Designing a minibinder against phosphoribosylpyrophosphate synthetase

The target is a phosphoribosylpyrophosphate synthetase from Bacteroidota, possibly just one domain of it. Its binding site spans strands, loops and helices, mixing hydrophobic side chains with charged and polar groups.

Target sequence: MEYPETTLSETLNLLRKEGYLYDFNLRENLLHCSHNGEAFGPEDLVIDRVFRFEGDSNPDDAAVLYAISSPKVGLKGVLVDGFGISSNEDQHTWLAQVQKA

Starting binder, 89 residues: GPEEGLSEEEKKLIKKSIKTAKKALKNEEKLIMLKIILGEEAEKEAKKLVKSSKSLEEFAVKAYKKFKKMGYQVKNALAGGLVVYLRNR

Computed backbone of the complex, before any changes:
């Protein structure tokens, strides 16, 4: 888990330059890619890096940015998870199944 | 009202999502985060629902139900959908 001194948007821009071009969304127990409709099970993916952005003293403002790749397909993208209202126990449980680099 | 028939848990989620959306309107970083969380498909559906909704409360209930039917993680997507309503109403 990394705690960058830059903003989420700055970190995202750097990841885009490193080839993390797509956005992932968890839907129907699969991770869906924004630009090709391809869906991935957890065994198909690797979490390359994890970035945590703290809100001030309010945990509802915190966010986590995952840099995720599919080695077999060569796709790289990001997944965003917020804490508080945007946090999702099912998403955390799903991501725990994914191999970490 | 539009929330009739919803559980207390569902009502609390909707209320919290509205708060998150309103805070995000004042914070560009949160807007970027919520847009990525929402995704293109849910965003398109949210824009359709704006046209058929007479109030924030009506929209929130419709979006909650729609995103659930689409298989979305509603806790993740609803605040982003509410931002779409607040910016396009």
């Amino acid at each position: 888990m990394e705690y960058p001194e830059t903003t989420l948007s700055e970190t995202l821009n750097l990841l885009r330059k490193e080839g993390y071009l797509y956005d992932f969304n968890l839907r129907e127990n699969l991770l869906h890619c924004s630009h090709n409709g391809e869906a991935f099970g957890p065994e198909d993916l690797v979490i390359d890096r994890v970035f945590r952005f703290e809100g001030d003293s309010n945990p509802d403002d915190a966010a986590v940015l995952y840099a995720i790749s599919s080695p077999k397909v060569g796709l790289k993208g990001v997944l965003v998870d917020g804490f508080g209202i945007s946090s999702n126990e099912d998403q955390h449980t799903w991501l725990a199944q994914v191999q970490k680099a | 009202g539009p929330e009739e028939g919803l559980s207390e848990e569902e009502k609390k989620l909707i209320k919290k999502s509205i708060k998150t959306a309103k805070k995000a309107l004042k914070n560009e970083e949160k807007l970027i985060m919520l847009k990525i969380i929402l995704g293109e498909e849910a965003e398109k559906e949210a824009k359709k629902l704006v046209k058929s909704s007479k109030s924030l409360e009506e929209f929130a209930v419709k979006a909650y139900k729609k995103f659930k039917k689409m298989g979305y993680q509603v806790k993740n997507a609803l605040a982003g959908g509410l931002v779409v309503y607040l910016r396009n109403r």

Nothing here is measured: every structure and every effect on binding is a model's prediction. Each mutant is made from, and compared with, the best design so far, called the parent sequence. Mutations are always in the binder.

We begin with Lys30→Asn in helix 2 and Glu41→Trp in helix 3, whose original residues form salt bridges with target Asp61 and Arg27, respectively. Introducing the pair keeps predicted affinity about level, and the parent stands. Asn30 has no stable contact, while Trp41 lies against Arg27, perhaps offsetting the lost charge pairs.

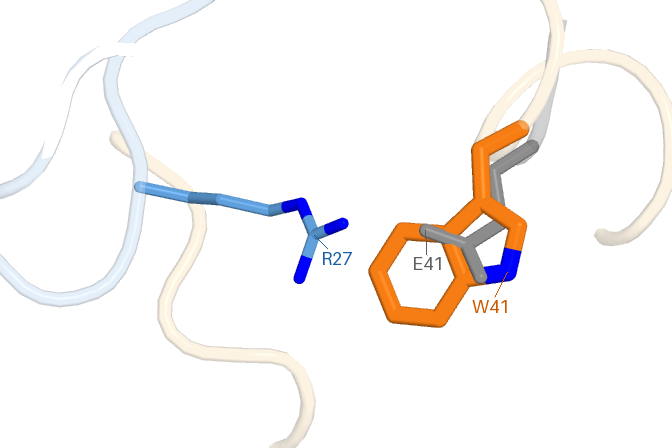
Glu41→Trp beside target Arg27, with the old side chain gray, the new one orange and target residues blue. In every panel, a dashed line is a polar contact in that particular model; only those that persist from model to model count as bonds in the text.

Lys30→Tyr replaces the same bridge to Asp61, and Asn76→Gln in helix 5 replaces a hydrogen bond to target Gln91. With both, the binder is predicted to bind more tightly, so this becomes the parent. Tyr30 rests on Asp61. Gln76 hydrogen-bonds to target Asp81 and the backbone of Gly82 and Ser86, and touches Asn88. Its extra methylene plausibly brings these partners within reach, though either mutation could supply the gain.

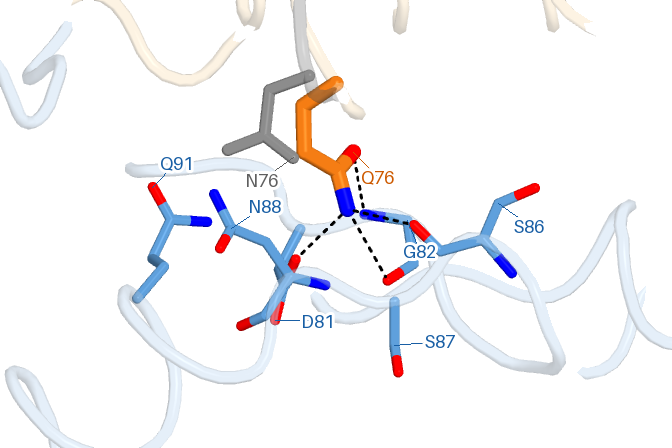
Asn76→Gln among target Asp81, Gly82, Ser86, Asn88 and Gln91.

Leu38→Phe alters a loop residue that only grazes target Asn25. The computed binding call is a large loss, and the mutant is dropped. Phe38 finds no lasting partner, binder Ile36 and Ile37 lose their backbone hydrogen bonds to Asn25, and Gln76 lets go of Asp81. The ring may displace the end of helix 2.

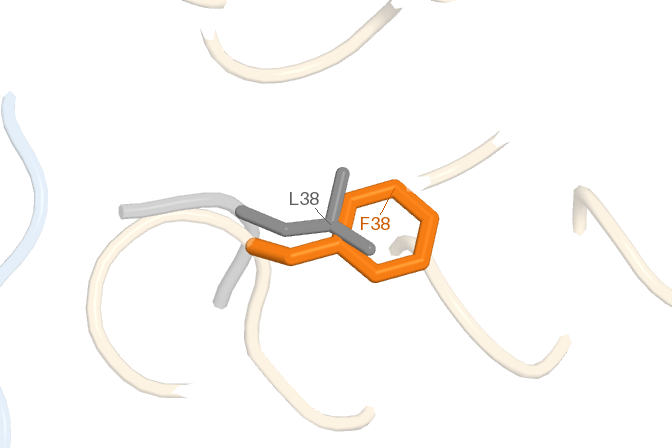
Leu38→Phe, with no target residue near enough to draw.

Ile37→Val shortens a helix 2 residue that covers target Val80 and bonds to Asn25 through its backbone, while Gln76→Glu changes the amide bonded to Asp81, Gly82 and Ser86. This mutant is predicted to fall far short of the parent and is discarded. Val37 keeps both contacts. Glu76 touches target Ile85 and bonds to Asn88, but brings a negative charge close to Asp81, a likely source of repulsion.

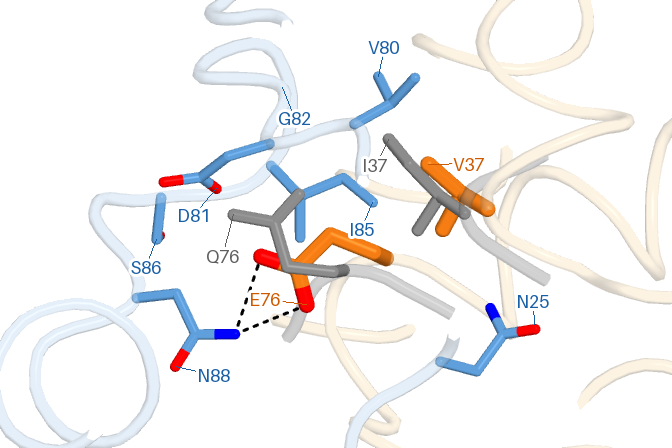
Ile37→Val and Gln76→Glu near target Asn25, Val80, Asp81 and Asn88.

Gln76→Glu alone tests those same three hydrogen bonds. It impairs predicted binding, so Gln76 stays. The carboxylate again sits by Asp81 and, unlike an amide, cannot donate a hydrogen bond. The double mutant's larger loss suggests that Val37 also costs something, although its contacts do not show why.

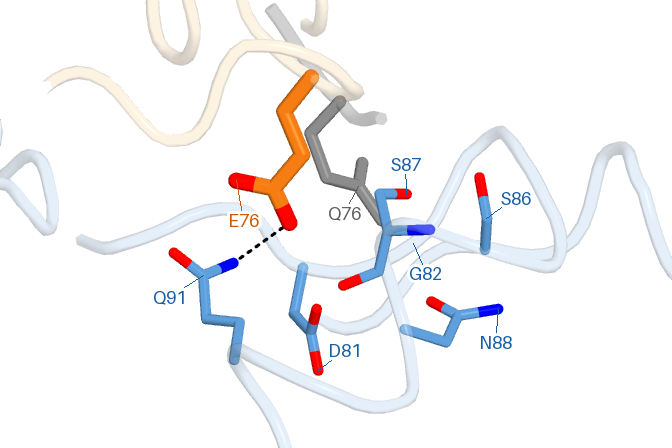
Gln76→Glu near target Asp81, Gly82 and Ser86.

Lys16→Glu changes a helix 1 residue that pairs with target Asp60 and leans on Ile85. It comes with Ile36→Ala in helix 2, where isoleucine covers target Asp23 and Val80 and its backbone bonds to Asn25. The modelled effect on binding is strongly detrimental, and neither is kept. Glu16 has no persistent contact, and Ala36 scarcely reaches its partners. Charge reversal and lost packing could both contribute.

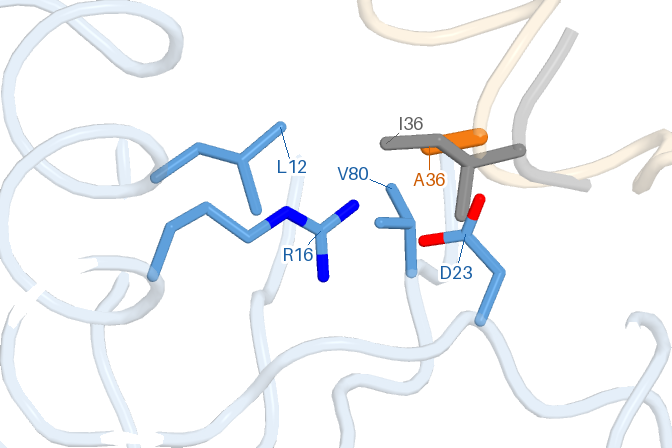
Ile36→Ala beside target Leu12, Asp23 and Val80.

Glu40→Met in helix 3 replaces a residue that just brushes target Ser34. Introducing it leaves predicted affinity about the same, and the parent is retained. Met40 settles against Ser34, but covering a small polar residue probably earns little.

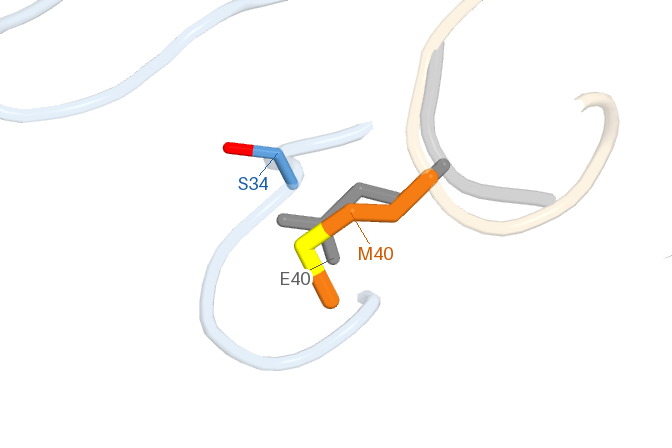
Glu40→Met beside target Ser34.

Glu29→Lys removes a helix 2 residue that touches target Thr7 and hydrogen-bonds to Ser9, and Ile36→Val trims the side chain over Asp23 and Val80. With these, the binder is expected to bind far less tightly, and both are set aside. Lys29 trades its Ser9 bonds for a salt bridge to target Asp56. Val36 still meets Asp23 and Val80, but the backbone bonds from binder positions 36 and 37 to Asn25 disappear. The new bridge seemingly cannot repay these losses.

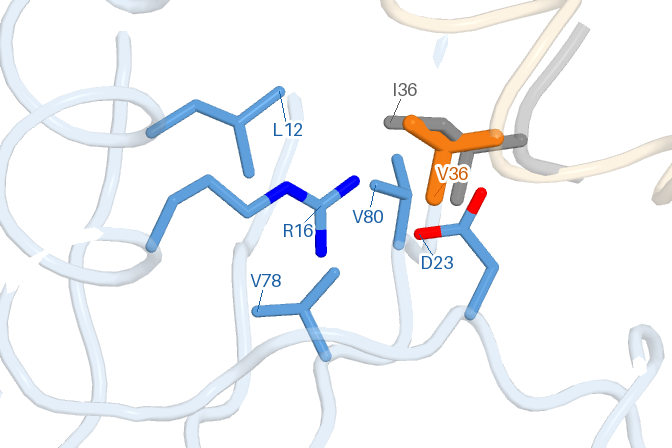
Ile36→Val among target Leu12, Asp23, Val78 and Val80.

Ile36→Val is now paired with Lys23→Val, which removes a helix 1 salt bridge to target Asp61. The computed call is a large loss, leaving the parent unchanged. Val23 holds no contact, Val36 again lacks the Asn25 bond, and binder Lys16 parts from Asp60. Shortening Ile36 is a recurring suspect, but it is never tested alone.

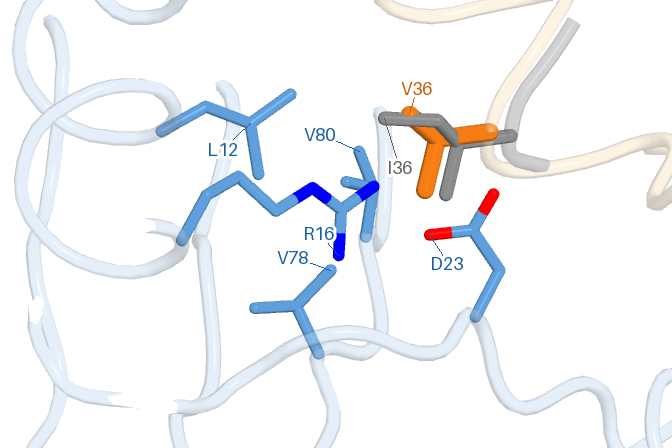
Ile36→Val near target Asp23, Val78 and Val80.

Met70→Glu changes a helix 4 residue in glancing contact with target Arg27 and Glu28. With it in place, the binder is predicted to outbind the parent, and it takes over that role. The Glu70 backbone hydrogen-bonds to Arg27, as does binder Tyr72. A negative charge nearby probably helps hold the arginine in position.

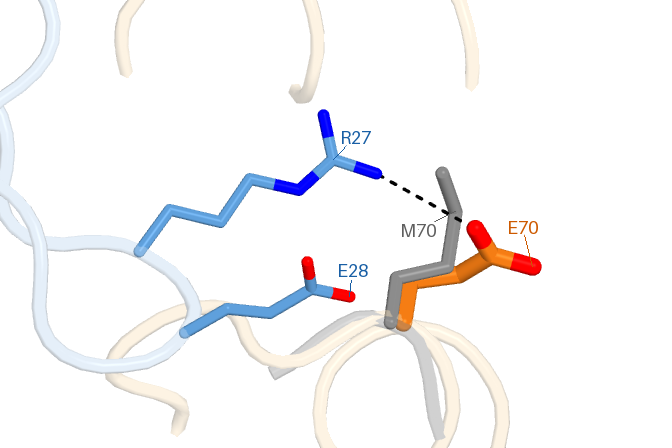
Met70→Glu beside target Arg27 and Glu28.

Glu40→Leu revisits the light contact with target Ser34. It hardly moves predicted binding and is not adopted. Leu40 also just skims the serine. With three side chains faring alike, this position seems peripheral.

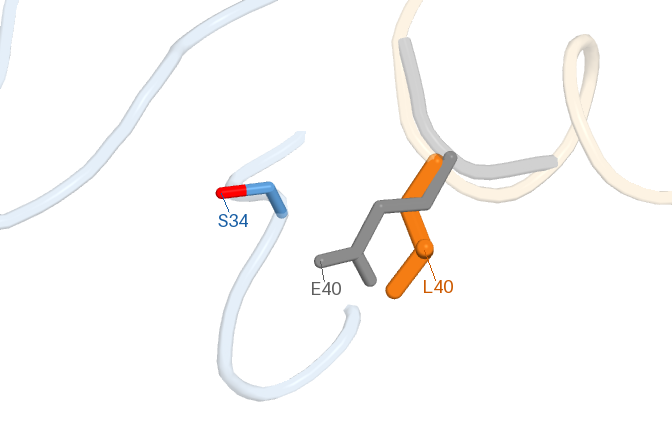
Glu40→Leu beside target Ser34.

Tyr30→Leu removes a ring that, in the current parent, hydrogen-bonds to target Asp61 and lies against Phe83. The modelled effect on binding is favorable, and this mutant becomes the parent. Leu30 rests on target Asp60, and its neighbors rearrange: binder Lys23 switches from Asp61 to Asp60, binder Asn27 bonds to Asp61, and binder Lys16 bonds to the backbone of Ile85. Leucine may fit this loop in a way that lets others make the polar contacts.

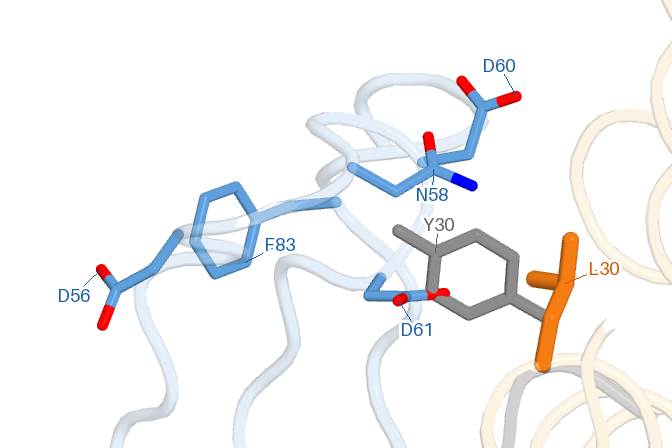
Tyr30→Leu near target Asp60, Asp61 and Phe83.

Thr20→Lys lengthens a helix 1 residue that lightly touches target Asp60 and Ile85. Introducing it lowers predicted affinity, so Thr20 stays. Lys20 bonds to the Asp60 backbone, but the three polar contacts that arrived with Leu30 vanish. One new bond apparently does not make up for that network.

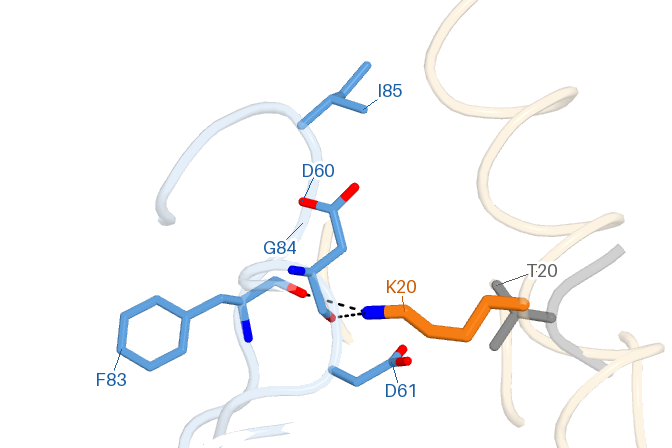
Thr20→Lys near target Asp60, Asp61 and Ile85.

Leu13→Phe enlarges a helix 1 residue with no regular target contact, and Gln76→Asn shortens the side chain bonded to Asp81, Gly82 and Ser86. With both, the binder is predicted to bind much less tightly, and neither is carried forward. Phe13 reaches target Ile85, Asn76 bonds to target Asn88 and Gln91 instead, and the network that came with Leu30 is lost. This fits a preference for glutamine's reach, though Phe13 may share the blame.

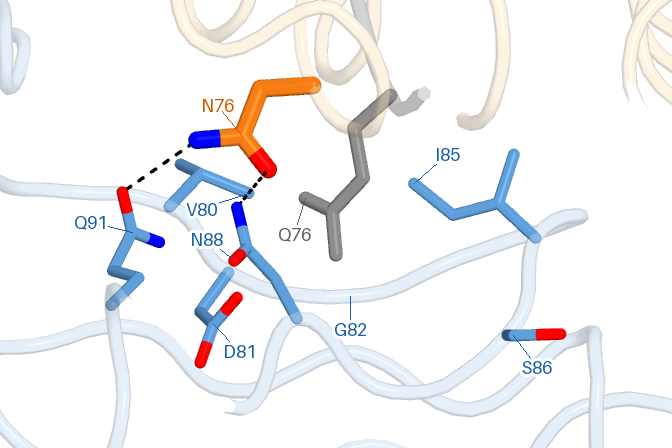
Gln76→Asn among target Asp81, Gly82, Ser86, Asn88 and Gln91.

Lys16→Val replaces the hydrogen bond donor to the target's Ile85 backbone. The computed call is a loss, and Lys16 is retained. Val16 nestles against Ile85, but binder Lys23 and Leu30 leave Asp60, and binder Asn27 leaves Asp61. Lysine's long, positively charged side chain probably helps seat helix 1 on this acidic surface.

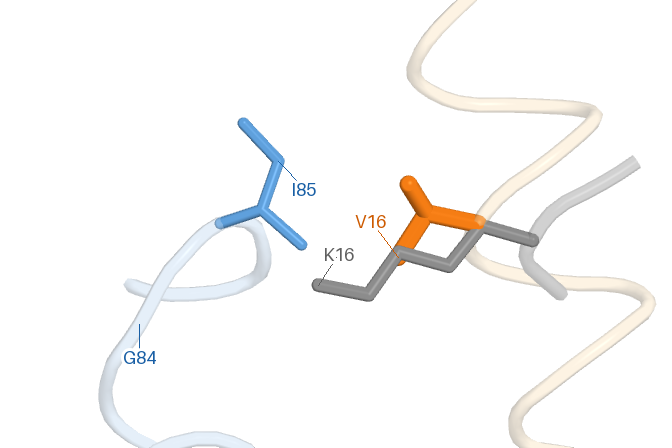
Lys16→Val beside target Gly84 and Ile85.

Lys16→Tyr replaces that same donor, while Gly39→Gln adds a side chain to a loop position on the fringe of target Asn25. The mutant is predicted to underperform the parent by a wide margin and is not kept. Tyr16 lies on target Asp60 and Phe83, and Gln39 touches Asn25 and bonds to the Asp23 backbone. However, the binder shifts on the target and its contacts with Asp60 and Asp61 rearrange. Added bulk at either position could be responsible.

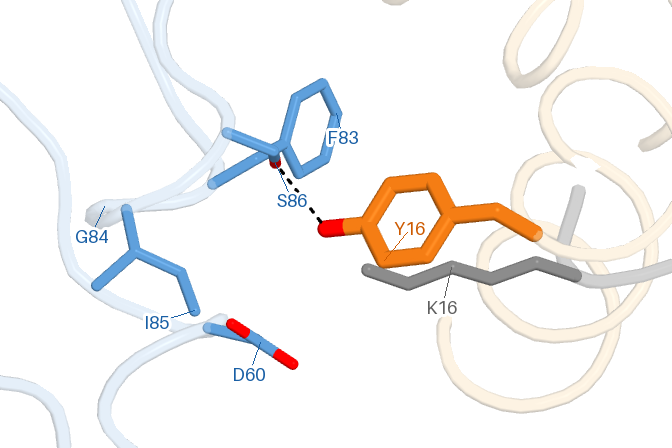
Lys16→Tyr near target Asp60, Phe83 and Ile85.

The best design carries Lys30→Leu (by way of tyrosine), Met70→Glu and Asn76→Gln. It is predicted to bind far better than the starting binder, with a confidently modelled interface.

Final sequence: GPEEGLSEEEKKLIKKSIKTAKKALKNEELLIMLKIILGEEAEKEAKKLVKSSKSLEEFAVKAYKKFKKEGYQVKQALAGGLVVYLRNR

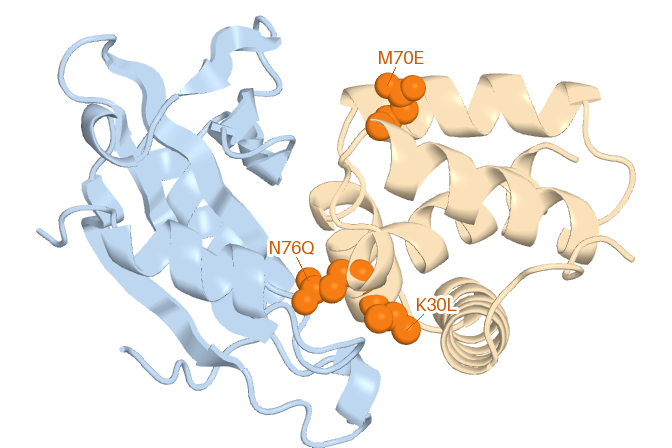
The final complex, with the target pale blue, the binder pale orange and side chains that differ from the start as orange spheres.

For this target, the predictions favor a hydrophobic center, with binder Met33, Ile36 and Ile37 covering target Val80, surrounded by well-matched polar groups. Binder position 76 suits glutamine, a long neutral amide that reaches target Asp81 and the Gly82 and Ser86 backbone. Target Arg27 suits the acidic Glu70, alongside binder Glu41 and Tyr72. Around target Asp60, Asp61 and Ile85, the favored binder residues are Leu30, Asn27, Lys23 and Lys16. Binder Glu29 holds target Ser9, while position 40 tolerates substitution.

The predictions argue against an acid at binder position 76, an aromatic ring at 38, lysine at 20 and replacing Lys16. Shortening Ile36 or Ile37, or replacing Lys23 or Glu29, also looks risky, though that evidence comes only from double mutants. Above all, they favor judging each new contact against the existing hydrogen bonds it disturbs.